# Mutating a minibinder against an Actinoplanes YbaB/EbfC protein

The target is a YbaB/EbfC DNA-binding family protein from Actinoplanes.

Target sequence: MASEPLLEPGMALERIAAWQEDLGRLATRTRAMSDRLGALRITASDPQRLVELTIDTQGALTDIRFGPGATRHGADTLARAVLATLGDARRQAADRTRRIILESIGPDSAAAREMLSRTAERLGETGVPR

Starting binder, the first template: ESYLSKVRKIAKKRLLKIIKALVKKQSPKSAKIVKKAGKKLLRWVDKVVDPDGEPDGLEDKLDDV

Predicted complex (target, then binder):
């Protein structure tokens, strides 16, 4: 039978203590990252400046403003401008979120990869929930 | 689900696998000591990484080793 040699319990406990130290540093960076992402707001406009809107990193609309002359346009035109601008804001939010995650916990972290994947799903979704 | 909760879950899941491997390298007498320390670390991750979150009890899977 091929088996690994037994490890001294003191060496095992030292490995656990070292992992705790590394996780403490990760926890500090993760908390700072969470604060930055919680404060993040993305404001975008359409090219004609008919609409300006702001979203958070979850994609929730937190502000919307219509520009000078917007009322001279029909409702369909304004609705299309809002939807297009929202899409642009979501793409910008995804890019900014990605940069913050990578700056905070690095590109090689399994946690970073999971959060980046979930962010792309959340901010890339265009459908309305039922 | 918060960013803190996601980091906590991923860290605990990976750490559980590594600690199980470490426990398996112990003699039967020493396994109990190392298992206790490993469970303590996993509970510490809940407290430090996601202090407002609900603990998931994942550390209890070490009892299966």
């Amino acid at each position: 039978m091929a088996s690994e040699p037994l490890l001294e319990p003191g060496m095992a406990l030292e490995r656990i203590a070292a992992w705790q130290e590394d996780l403490g540093r990760l926890a500090t960076r993760t908390r700072a990252m969470s604060d930055r992402l919680g404060a993040l707001r993305i404001t975008a406009s359409d090219p004609q400046r008919l609409v300006e809107l702001t979203i958070d990193t979850q994609g929730a609309l937190t502000d919307i403003r219509f520009g000078p002359g917007a009322t001279r346009h029909g409702a369909d035109t304004l609705a299309r401008a809002v939807l297009a601008t929202l899409g642009d804001a979501r793409r910008q939010a995804a890019d900014r979120t990605r940069r913050i995650i990578l700056e905070s916990i690095g590109p090689d972290s399994a946690a970073a990869r999971e959060m980046l994947s979930r962010t792309a799903e959340r901010l890339g979704e265009t459908g309305v929930p039922r | 689900e918060s960013y803190l909760s996601k980091v906590r879950k991923i860290a605990k899941k990976r750490l559980l696998k590594i600690i199980k491997a470490l426990v398996k390298k112990q003699s039967p007498k020493s396994a109990k000591i190392v298992k206790k320390a490993g469970k303590k670390l996993l509970r510490w991750v809940d407290k430090v990484v996601d202090p407002d979150g609900e603990p998931d009890g994942l550390e209890d899977k070490l009892d299966d080793v």

Every structure and outcome here is a computational prediction, with nothing measured in a lab.

## Leu4Phe

Leu4, in the binder's first helix, rests against target Thr30 and Ser34. Would the Leu4Phe mutant be a stronger or a weaker candidate for binding?

Prediction: Weaker, it seems. The ring adds target Met33, but binder Tyr3 loses that residue and binder Val7 loses target Thr30, suggesting that the bulk crowds its neighbours.

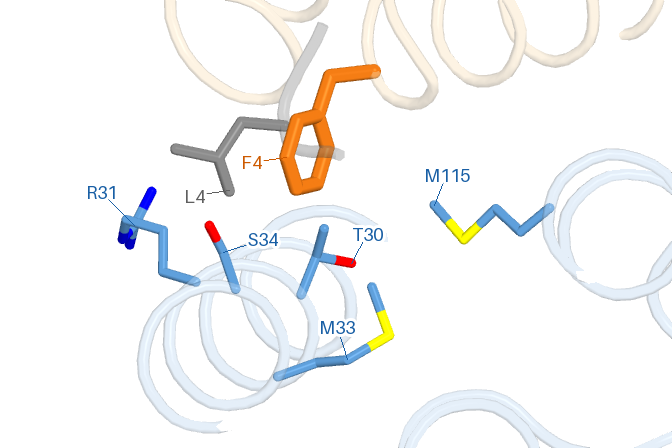
Leu4Phe, with the old side chain gray, the new one orange, and target residues including Thr30, Met33 and Ser34 blue. In every panel, a dashed line is a polar contact in that particular model; the text follows the consensus of the predictions, so the two can differ.

## Val34Phe

Val34, in the binder's second helix, sits against target Pro9 and Ala12. How would you characterise the impact of Val34Phe on the bound state?

Prediction: It is greatly destabilised. No reliable pose emerges, so contacts cannot be read, but the ring may be too large for this spot.

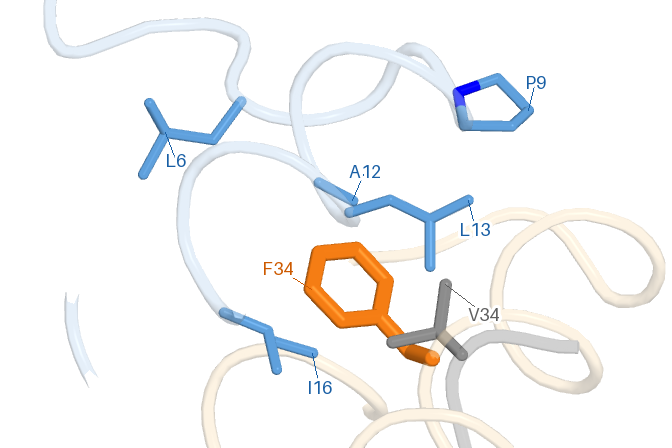
Val34Phe with target Pro9, Ala12 and Leu13.

## Leu22Gln

Leu22, in the binder's first helix, nestles among target Ala12, Arg15, Ile16 and Trp19. Is Leu22Gln likely to strengthen binding?

Prediction: No, it is probably neutral, and leucine stays. Glutamine hydrogen-bonds to target Arg15, perhaps offsetting the loss of packing and of nearby hydrogen bonds to target Leu7.

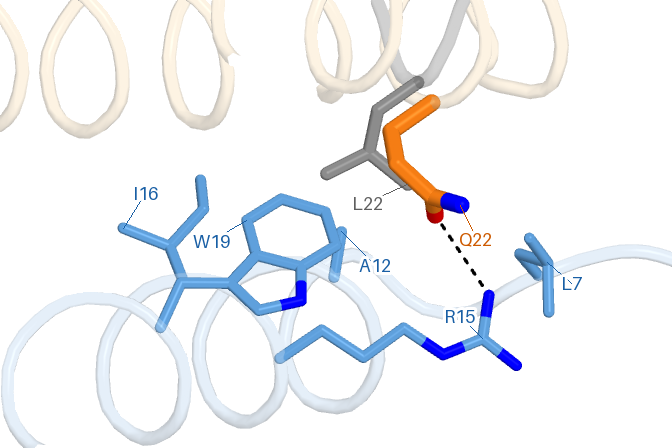
Leu22Gln with target Arg15, Ile16 and Trp19.

## Val49Phe

Val49, in the binder's second helix, touches target Ala27. If Val49Phe went into the binder, would the complex be more or less stable?

Prediction: More stable, and this mutant becomes the template. The ring keeps target Ala27 and reaches Leu26, probably burying more hydrophobic surface.

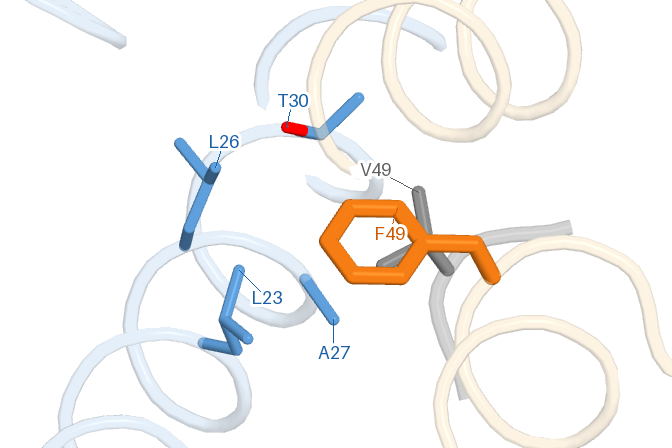
Val49Phe with target Leu26 and Ala27.

## Tyr3Gly and Gln26Arg

Tyr3, in the binder's first helix, lies against target Met33, Ser34, Leu37 and Met115. Gln26, in the binder's loop, hydrogen-bonds to the backbone of target Leu7. Would Tyr3Gly with Gln26Arg make a stronger or a weaker candidate?

Prediction: Weaker, it seems. Glycine only grazes the target, and arginine merely brushes target Ala12. Losing either the ring's packing or the hydrogen bond could be responsible.

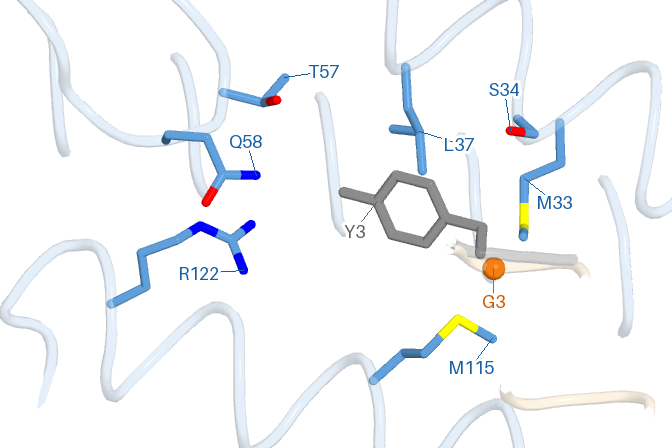
Tyr3Gly with target Met33, Leu37 and Met115.

## Gln26Leu and Trp44Tyr

Binder Gln26 bonds to target Leu7, while Trp44, in the binder's second helix, covers target Gln20, Leu23 and Gly24. How do Gln26Leu and Trp44Tyr together affect the bound state?

Prediction: It is essentially unaltered, and neither mutation is kept. Leucine meets target Leu7 and Ala12, while tyrosine retains only target Gln20. Gains and losses may cancel, or both may be small.

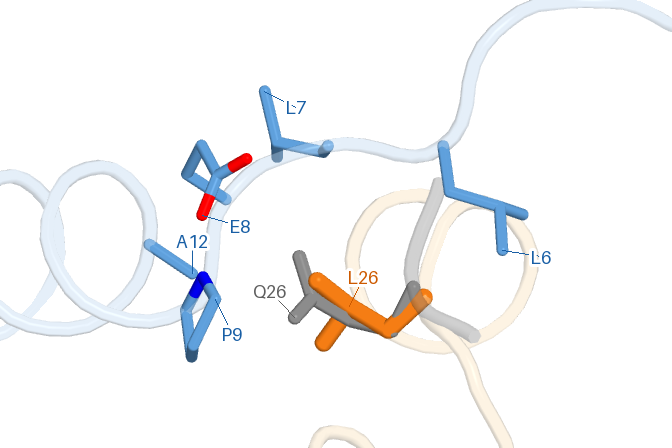
Gln26Leu with target Leu7 and Ala12.

## Phe49Arg

Binder Phe49 leans on target Leu26 and Ala27. Is Phe49Arg likely to strengthen binding?

Prediction: No, it probably weakens it greatly. The binder cannot be placed with confidence. A plausible reason is that this nonpolar patch accepts valine or phenylalanine but cannot compensate for burying a charge.

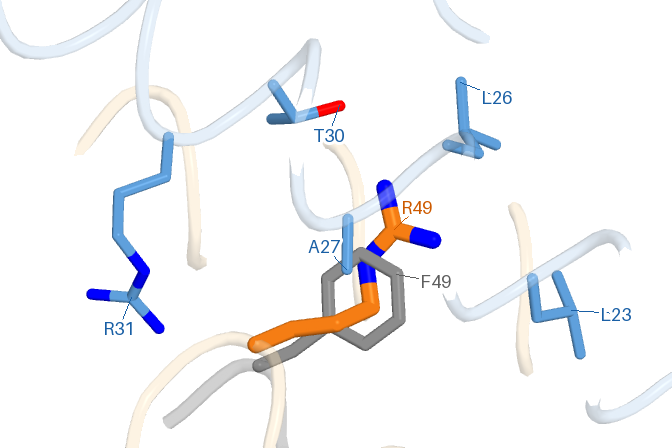
Phe49Arg with target Leu26, Ala27 and Arg31.

## Leu4Pro

In this template, binder Leu4 touches target Thr30 and Arg31. With Leu4Pro, would the complex be more or less stable?

Prediction: About equally stable, so leucine stays. Proline contacts target Thr30 and Ser34, and binder Tyr3 gains a hydrogen bond to target Arg122. Proline is compact and often tolerated in a helix's first turn, which may explain why it fares better than phenylalanine.

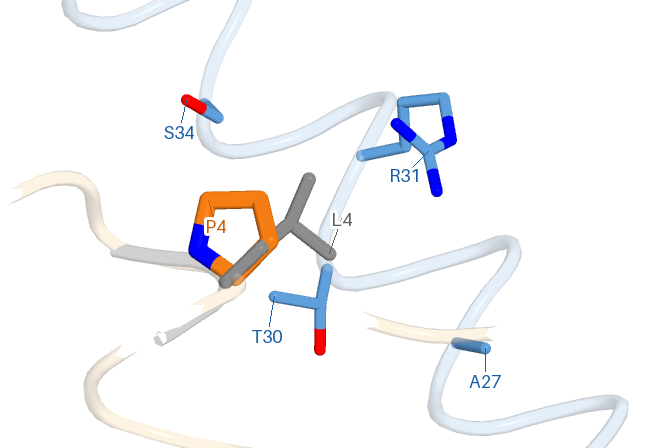
Leu4Pro with target Thr30, Arg31 and Ser34.

## Val7Met and Ile18Lys

In the binder's first helix, Val7 contacts target Leu26, Thr30, Ala111 and Met115, while binder Ile18 rests on target Trp19. Would Val7Met with Ile18Lys make a stronger or a weaker candidate?

Prediction: Stronger, it seems, and both mutations enter the template. Methionine keeps valine's partners and reaches target Ile105, while lysine still lies against target Trp19. Better filling of a hydrophobic pocket is plausible, though neither mutation is tested alone.

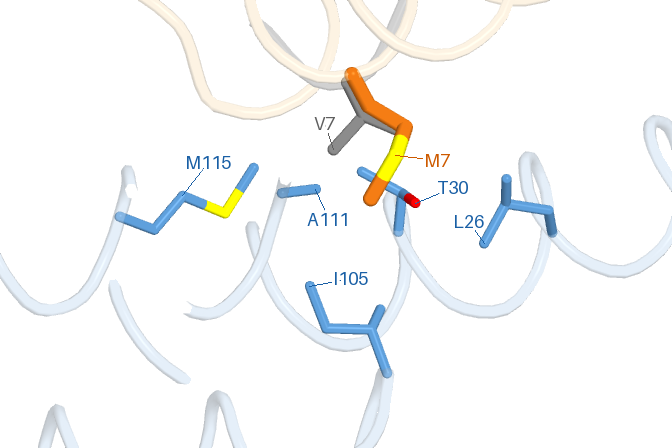
Val7Met with target Leu26, Ile105 and Met115.

## Ala11Pro

Ala11, midway along the binder's first helix, only skims target Leu23. How would you characterise the impact of Ala11Pro on the bound state?

Prediction: It is destabilised. The contacts are unchanged and do not explain this. Proline lacks a backbone amide hydrogen, so it probably disrupts the helix here.

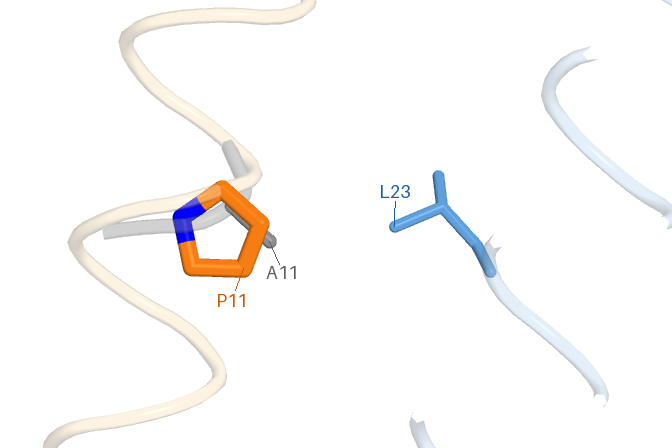
Ala11Pro with target Leu23.

## Tyr3Arg

Binder Tyr3 now hydrogen-bonds to target Arg122 and lies against target Met33, Ser34, Leu37 and Met115. Is Tyr3Arg likely to strengthen binding?

Prediction: No, it probably weakens it. Arginine keeps only the packing against target Leu37 and brings a positive charge near target Arg122. Lost packing and repulsion may both contribute.

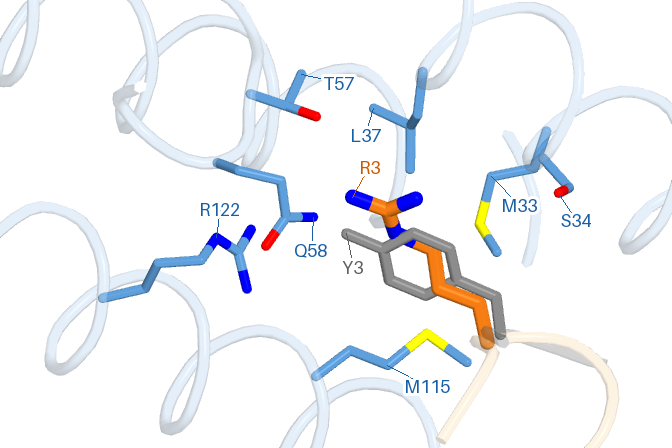
Tyr3Arg with target Met33, Leu37 and Arg122.

## Lys6Tyr and Val48Asp

Lys6, in the binder's first helix, sits near the like-charged target Arg118. The backbone of Val48, in the binder's second helix, hydrogen-bonds to target Arg31. If Lys6Tyr and Val48Asp went in, would the complex be more or less stable?

Prediction: Less stable. Tyrosine gains target Ala111, Glu114 and Met115, but aspartate loses the hydrogen bond and hardly reaches target Arg31. That loss may outweigh the new packing, although either mutation could be at fault.

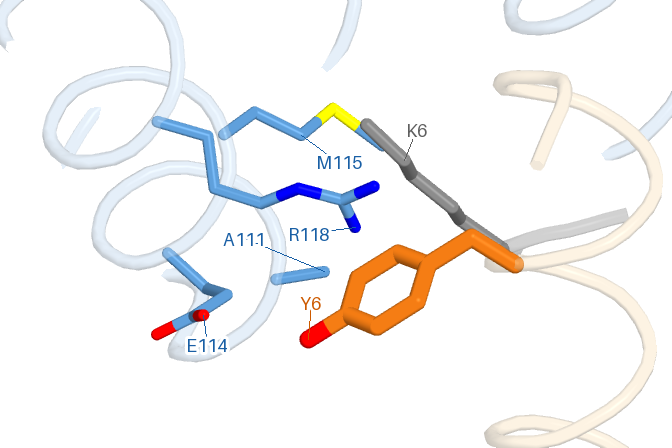
Lys6Tyr with target Glu114, Met115 and Arg118.

## Met7Tyr and Trp44Gln

Binder Met7 sits among target Leu26, Thr30, Ile105, Ala111 and Met115, and binder Trp44 touches target Gln20 and Leu23. Would Met7Tyr with Trp44Gln make a stronger or a weaker candidate?

Prediction: Far weaker, it seems. Tyrosine keeps the same partners, and glutamine retains only target Leu23. The contacts do not fully explain so large a drop. A rigid ring may fit the pocket poorly, or tryptophan's broad surface may be missed.

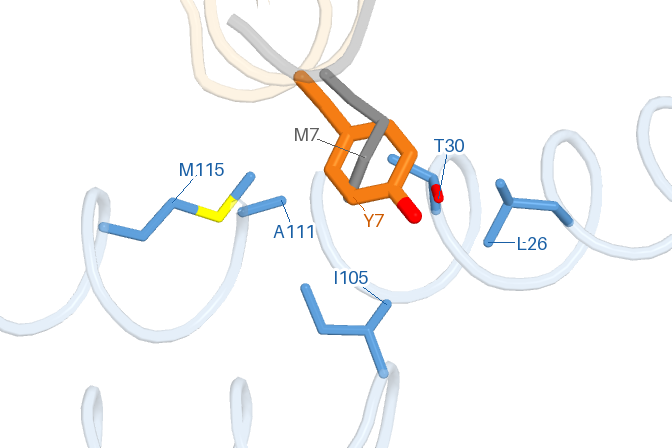
Met7Tyr with target Leu26, Ile105 and Met115.

## Gln26Leu and Ile33Lys

Binder Gln26 bonds to target Leu7, and Ile33, in the binder's second helix, touches target Leu13. What do Gln26Leu and Ile33Lys do to the bound state?

Prediction: They leave it much as it is, and the template stands. Leucine meets target Leu7 and Ala12. Lysine largely lets go of target Leu13, but binder Val34 picks it up, possibly compensating.

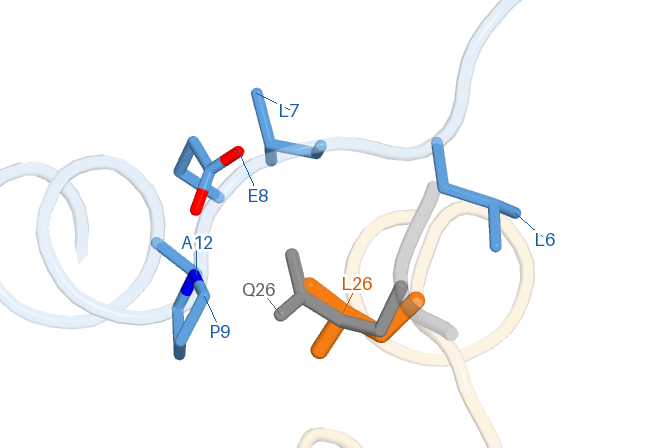
Gln26Leu with target Leu7, Pro9 and Ala12.

## Ala37Trp

Ala37, in the binder's second helix, scarcely reaches target Leu13 and Ile16. Is Ala37Trp likely to strengthen binding?

Prediction: No, it is probably neutral, and alanine stays. Tryptophan settles against target Leu13, while binder Tyr3 loses target Ser34. The ring may bury too little surface to help.

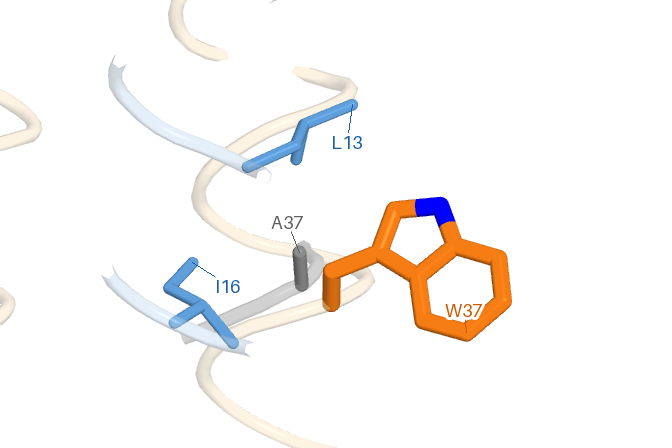
Ala37Trp with target Leu13 and Ile16.

## Gln26Leu

Binder Gln26 still hydrogen-bonds to the backbone of target Leu7. With Gln26Leu alone, would the complex be more or less stable?

Prediction: About equally stable, so glutamine stays. Nonpolar contact with target Leu7 and Ala12 appears to be an even trade for the hydrogen bond.

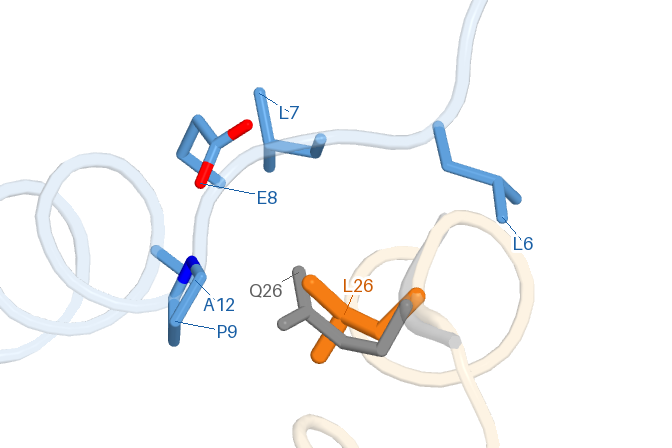
Gln26Leu with target Leu7, Glu8 and Ala12.

## Tyr3Leu

Binder Tyr3 spans target Met33, Ser34, Leu37 and Met115 and bonds to target Arg122. Would the Tyr3Leu mutant be a stronger or a weaker candidate?

Prediction: Weaker, it seems. Leucine contacts target Thr30, Met33, Ser34 and Met115 but loses Leu37 and the hydrogen bond. Hydrophobicity alone apparently cannot replace tyrosine's reach and hydroxyl group.

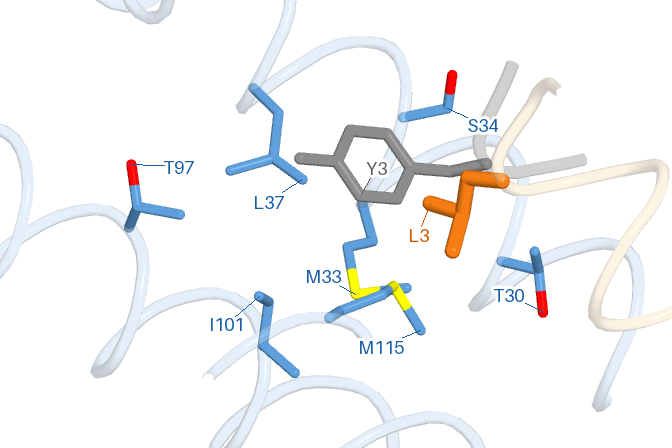
Tyr3Leu with target Met33, Leu37 and Met115.

## Lys6Ile

Binder Lys6 holds its positive charge near target Arg118. How would you characterise the impact of Lys6Ile on the bound state?

Prediction: It is stabilised, and the mutation joins the template. Isoleucine fits against target Glu114, Met115 and Arg118, and binder Ile10 regains target Ala110. The gain probably comes from replacing repulsion with packing against the nonpolar parts of these side chains.

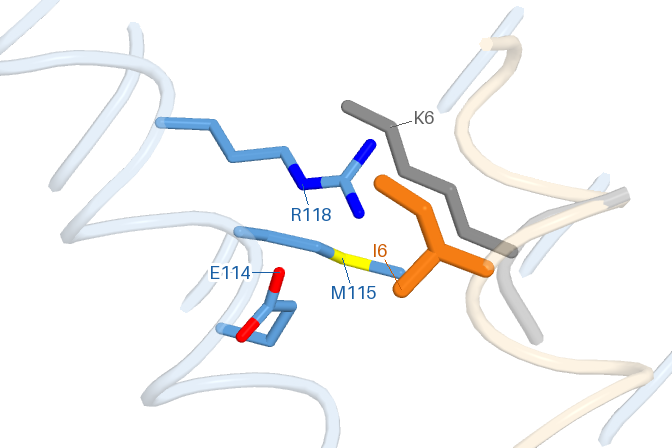
Lys6Ile with target Glu114, Met115 and Arg118.

## Lys6Ile, Val7Met, Ile18Lys and Val49Phe together

The best design overall carries these four mutations. It ranks far above the start in predicted binding, and its interface is modelled with confidence.

Final sequence: ESYLSIMRKIAKKRLLKKIKALVKKQSPKSAKIVKKAGKKLLRWVDKVFDPDGEPDGLEDKLDDV

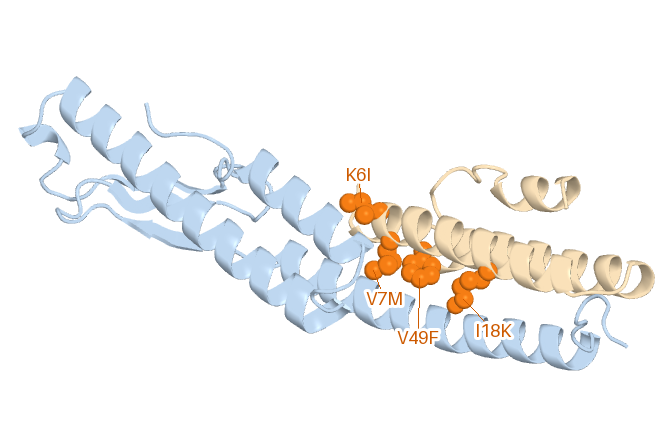
The whole final complex, with the target pale blue, the binder pale orange and the side chains that differ from the start as orange spheres.

## What this target wants from a binder

On the binder's first helix, the predictions favor tyrosine at position 3, reaching target Leu37 and Arg122, and isoleucine at 6, beside target Met115 and Arg118. Flexible methionine at 7 extends to target Ile105, though it shares the credit with lysine at 18. On the second helix, they favor small valine at 34 and hydrophobic phenylalanine at 49, against target Leu26 and Ala27.

The best model also keeps binder Leu15, Ile19 and Leu22 around target Trp19, and an aromatic residue at binder position 44. Binder positions 22, 26, 33 and 37 tolerate some change without predicted gain.

The predictions argue against phenylalanine at binder positions 4 and 34, arginine at 3 and 49, smaller replacements for Tyr3, and proline in mid-helix. Tyrosine at 7, glutamine at 44 and aspartate at 48 also warrant caution, although each appears only in a double mutant.